Fitting a minibinder to ferrous iron transport protein A

A binder at this site on bacterial ferrous iron transport protein A faces a mixed chemical problem. An exposed strand edge offers backbone hydrogen bonds, while the surface around it interleaves greasy side chains with positively charged arginines. All structures and binding outcomes here come from computation, and none has been measured.

Target sequence: MEFGANSPKPLTTFRSGDEIEIVRIPGCGMRKRLADLGITAGACIKVLRSDFSGPVLILVKCVRLAIGRGIASKIICRETSECQLQQQKDENCPA

Starting 80-residue binder: GPKEALRELLSEHRYLVPAIDSVGNFEEAVEALKENKIEGIILAVNEKTKTATFIADDKSVTMPFSEAREIAKEFKKANQ

The binder pairs its first strand with the target's Arg64 to Gly68 and lays its third helix alongside. Each variant makes swaps in the binder and is compared with the reference, the best design so far.

Variant 1. Methionine goes in place of Leu43 and tryptophan in place of Val45, strand residues whose backbones hydrogen-bond to the target's Ala66 and Arg64. Predicted binding is essentially unchanged, so the reference stays. Both bonds survive, probably because main-chain pairing can tolerate quite different side chains.

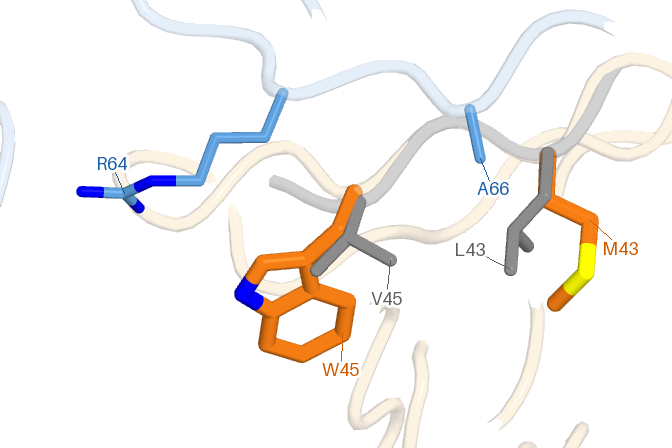
Methionine at 43 and tryptophan at 45 with target Arg64 and Ala66; close-ups show old side chains gray, new ones orange and target residues blue. Dashes in these pictures mark polar contacts in a single prediction; some don't hold up in repeat predictions, and the text doesn't count them.

Variant 2. Isoleucine goes in place of Leu33, a helix residue with no consistent target contact, and leucine in place of Ile38, which rests on target Pro55 and Gly68. A predicted gain makes this the reference. Ile33 now covers Pro55, while Leu38 only grazes Gly68. Binder Glu27 gains a salt bridge to target Arg49, and binder Lys34 no longer crowds that positive charge. Better packing and charge pairing may both contribute.

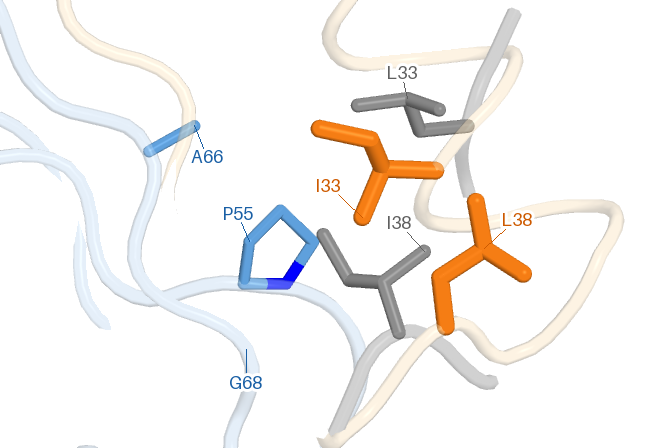
Isoleucine at 33 and leucine at 38 with target Pro55, Ala66 and Gly68.

Variant 3. Leucine goes in place of Glu39, backbone-bonded to target Gly70 and Ile71, and glutamate in place of Ile42, which nestles against target Leu34, Ile67 and Ile71. The predicted loss is large. No reliable binding arrangement emerges. Burying a charge among those hydrocarbon side chains is a plausible cause, though Leu39 may share the blame.

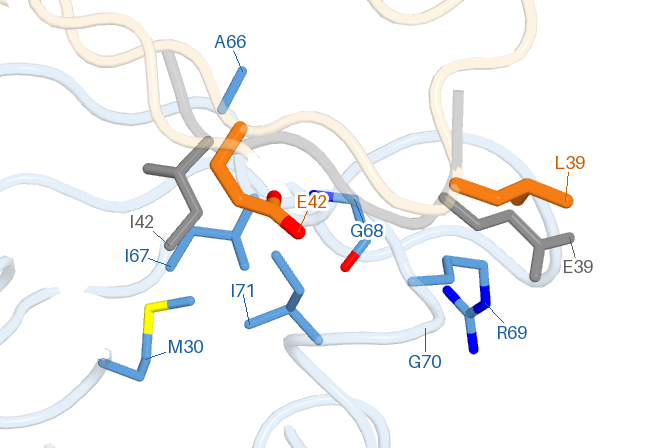
Leucine at 39 and glutamate at 42, overlaid on the earlier pose, with target Ile67, Gly70 and Ile71.

Variant 4. This puts lysine in place of Leu43, which pairs with target Ala66, and asparagine in place of Lys59, which brushes target Arg33. A large predicted loss follows, and the model cannot place the binder with confidence. Since methionine was tolerated at 43, that position may need a nonpolar side chain, but the two swaps cannot be separated.

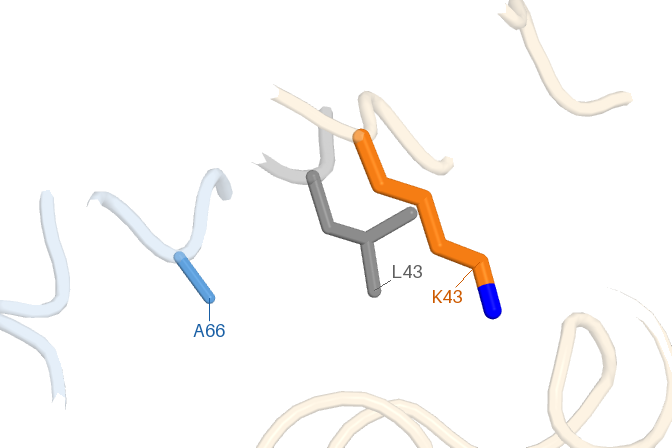
Lysine in place of Leu43, with target Ala66.

Variant 5. Glutamine goes in place of Phe26, whose ring lies across target Leu57, Arg64, Leu65 and Ala66, and threonine in place of Ile42, beside target Leu34, Ile67 and Ile71. The pair brings a large predicted loss and an uncertain pose. Both swaps make a hydrophobic contact more polar, probably reducing the reward for excluding water.

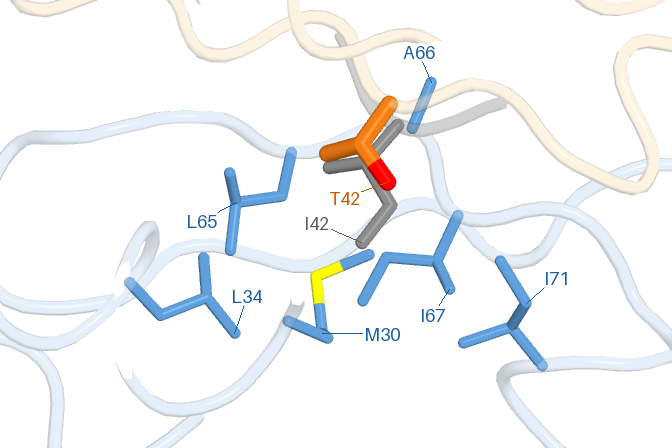
Threonine in place of Ile42, with target Leu34, Ile67 and Ile71.

Variant 6. Next come alanine in place of Val30, which touches target Leu57, and isoleucine in place of Leu43, backbone partner of target Ala66. The result is a predicted gain and a new reference. Both contacts persist, leaving no obvious explanation at the interface. Alanine generally favors helices and isoleucine favors strands, so each may steady its own segment.

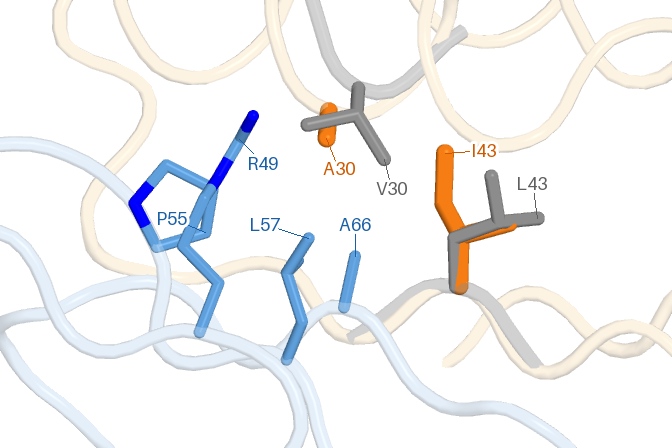
Alanine at 30 and isoleucine at 43 with target Leu57 and Ala66.

Variant 7. Aspartate goes in place of Glu31, which has no lasting target contact, and serine in place of Asp58, which skims target Gly29, Met30 and Arg33. The prediction hardly moves, and neither swap is kept. Asp31 forms a salt bridge with target Arg49, and Ser58 a backbone hydrogen bond to Arg33. Such polar contacts may merely replace bonds to water.

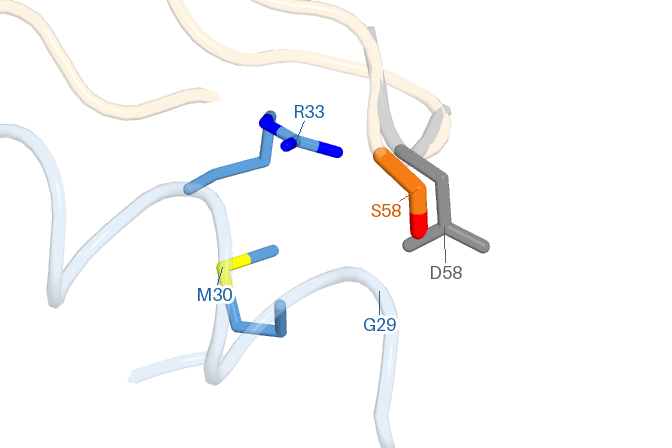
Serine in place of Asp58, with target Gly29, Met30 and Arg33.

Variant 8. This places tryptophan in place of Glu27, salt-bridged to target Arg64, and aspartate in place of Glu39, backbone-bonded to target Gly70 and Ile71. It draws level with the reference in predicted binding and is set aside. Asp39 keeps both bonds, while Trp27 leans on target Leu57, perhaps offsetting the missing salt bridge.

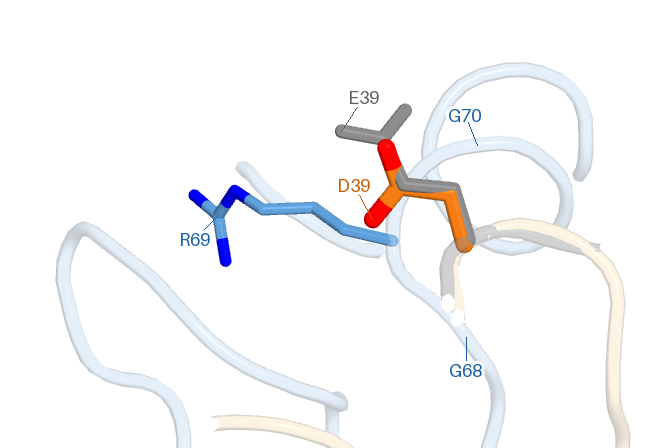
Aspartate in place of Glu39, with target Gly68, Arg69 and Gly70.

Variant 9. Tyrosine goes in place of Phe26, on the target patch around Leu57 and Ala66, and aspartate in place of Asn46, against target Val63. The model returns a large predicted loss. Tyr26 retains Leu57 and Arg64 but loses Leu65 and Ala66, while Asp46 still touches Val63. Either the added hydroxyl or the new charge could be ill suited to its nonpolar neighbors.

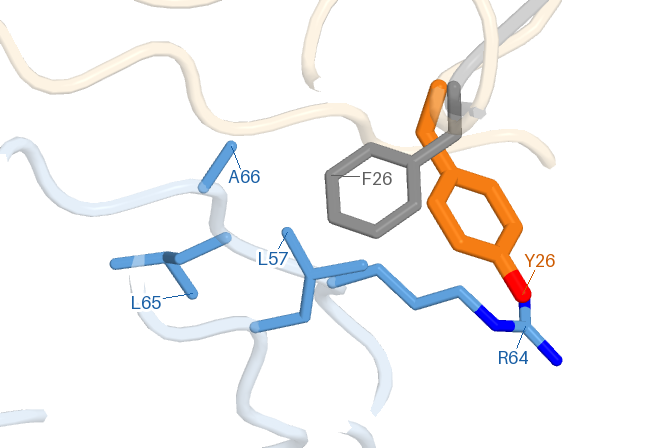
Tyrosine in place of Phe26, with target Leu57, Arg64, Leu65 and Ala66.

Variant 10. The swaps are leucine in place of Lys34, next to target Gly54, and tryptophan in place of Ser60, against target Arg33. Together they give a large predicted loss. Leu34 adds target Pro55 and Trp60 keeps Arg33, but binder Glu39 loses its backbone bond to Gly70 and binder Ile55 leaves Arg33. The new side chains may nudge the binder out of position.

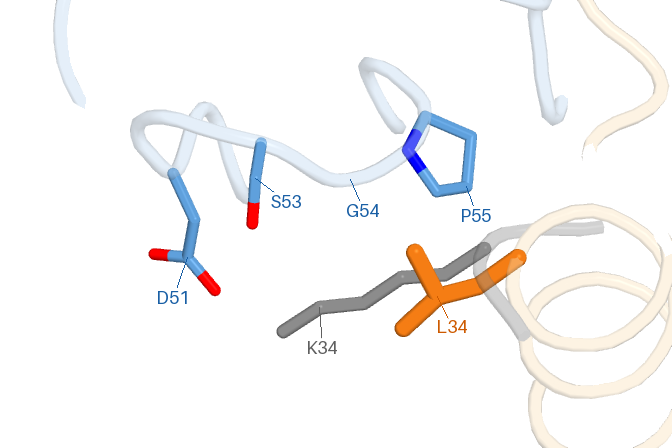
Leucine in place of Lys34, with target Ser53, Gly54 and Pro55.

Variant 11. Serine goes in place of Phe26, which spans target Leu57, Arg64, Leu65 and Ala66, and arginine in place of Lys48, in faint contact with target Cys93. The outcome is a predicted loss. Arg48 remains peripheral, Ser26 reaches only Leu57 and Arg64, and binder Ala30 leaves Leu57. New packing by binder Ile33, Lys34 and Ile42 apparently cannot compensate for the missing ring.

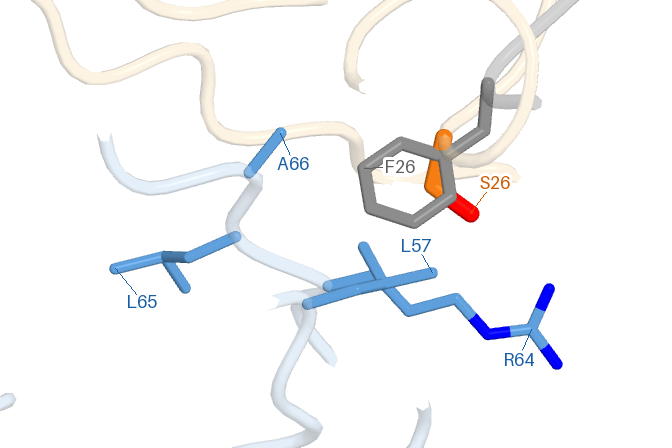
Serine in place of Phe26, with target Leu57, Arg64, Leu65 and Ala66.

Variant 12. Methionine goes in place of Ala30, on target Leu57, and proline in place of Glu31, which makes no regular target contact. A large predicted loss results. Met30 shifts to target Pro55, Pro31 finds no partner, and binder Glu39 loses both backbone bonds. Proline may distort the helix, or methionine may be too long for the space.

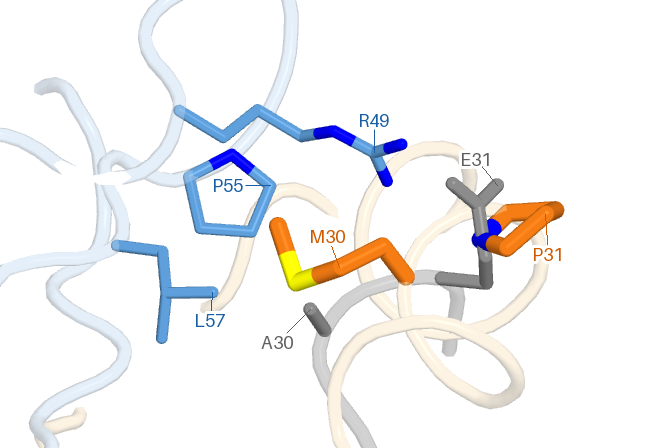
Methionine at 30 and proline at 31 with target Arg49, Pro55 and Leu57.

Variant 13. Asparagine goes in place of Phe26 and glycine in place of Ala30, both of which press on target Leu57. This carries a large predicted loss. Asn26 only brushes target Leu48, Leu57 and Arg64, and Gly30 loses contact. Backbone bonds appear at target Cys62 and Arg64 while the one to Gly70 disappears, suggesting that the binder shifts without its hydrophobic support.

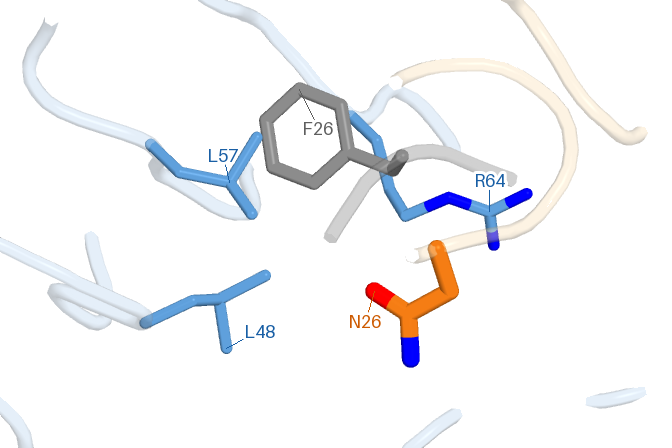
Asparagine in place of Phe26, with target Leu48, Leu57 and Arg64 and the old binder overlaid on the new pose.

Variant 14. Aspartate returns in place of Glu31, which lacks a stable target partner, now with methionine in place of Ile41, backbone-bonded to target Gly68. There is no clear predicted change, and the reference stands. Met41 keeps the bond, and binder Asn46 leaves target Val63. Asp31 again pairs with target Arg49 without evident benefit.

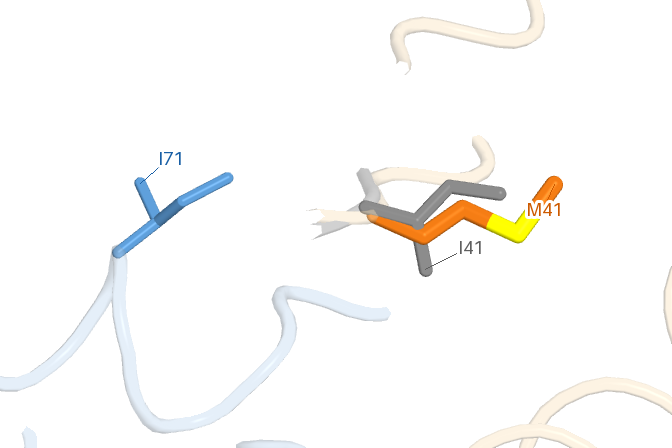
Methionine in place of Ile41, with target Ile71.

Variant 15. Valine goes in place of Ile41, partner of target Gly68, and lysine in place of Thr49, a loop residue without a steady target contact. With a predicted gain, this becomes the reference. Val41 keeps its bond and Lys49 stays free. Binder Phe26 now reaches target Leu48 and binder Ile33 reaches Ala66, while binder Ala44, Asn46 and Glu47 each lose a contact. The benefit may come indirectly, through better seating of the helix.

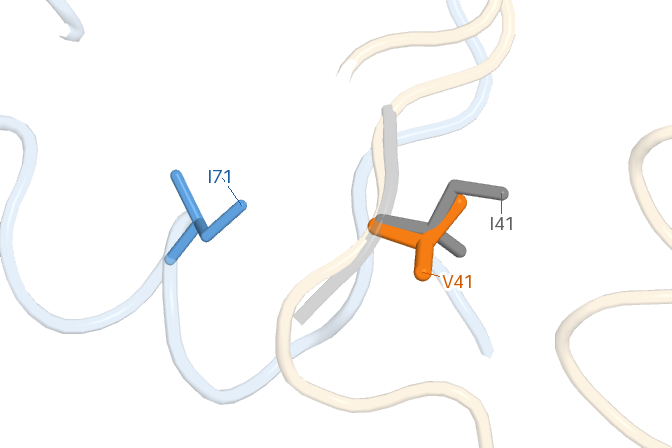
Valine in place of Ile41, with target Ile71.

Variant 16. Asparagine goes in place of Gly40, which grazes target Ile71, and arginine in place of Lys59, which grazes target Arg33. The pair yields a predicted loss. Both new residues touch only lightly. Binder Ala44 and Glu47 regain contacts, but Phe26 and Ile33 surrender their newly won ones, hinting that the helix packing is worth more.

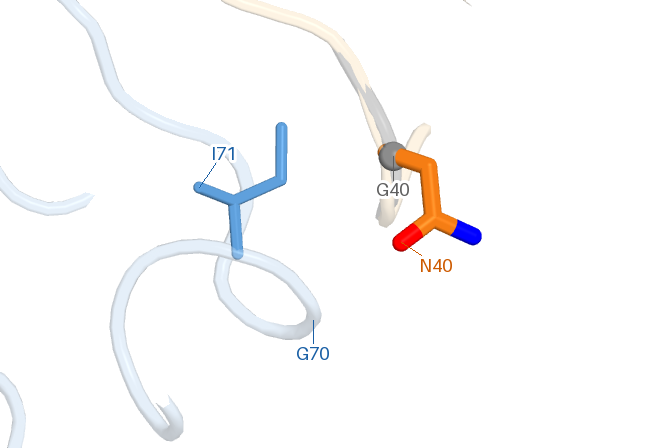
Asparagine in place of Gly40, with target Gly70 and Ile71.

The best design is variant 15, which carries Ala30, Ile33, Leu38, Val41, Ile43 and Lys49. It shows a large predicted gain over the start, with a confidently modelled interface.

Final sequence: GPKEALRELLSEHRYLVPAIDSVGNFEEAAEAIKENKLEGVIIAVNEKKKTATFIADDKSVTMPFSEAREIAKEFKKANQ

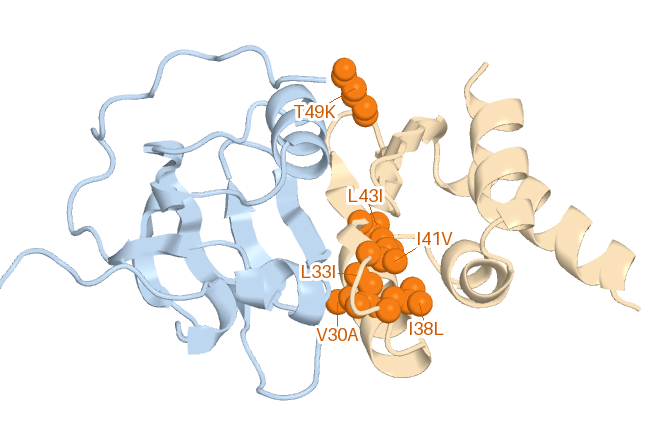
The final complex, with the target pale blue, the binder pale orange and side chains that differ from the start as orange spheres.

For this target, the predictions favor a paired strand flanked by hydrophobic packing. Binder positions 39, 41, 43 and 45 supply backbone bonds to target Gly70 and Ile71, Gly68, Ala66 and Arg64, respectively, with branched nonpolar side chains suiting the last three. Binder Phe26 covers the patch around target Leu57, and binder Ile42 meets target Leu65, Ile67 and Ile71. Every variant replacing either fares worse, although always alongside another swap. Small Ala30 and nonpolar Ile33 complete the helix face, while binder Ile55 lies against target Met30 and Arg33.

Extra salt bridges or bulk offer no dependable predicted gain. The models argue against polar side chains at binder positions 26 and 42 and, more tentatively, against charge at 43, proline or glycine in the contacting helix, and a bulky residue at 60.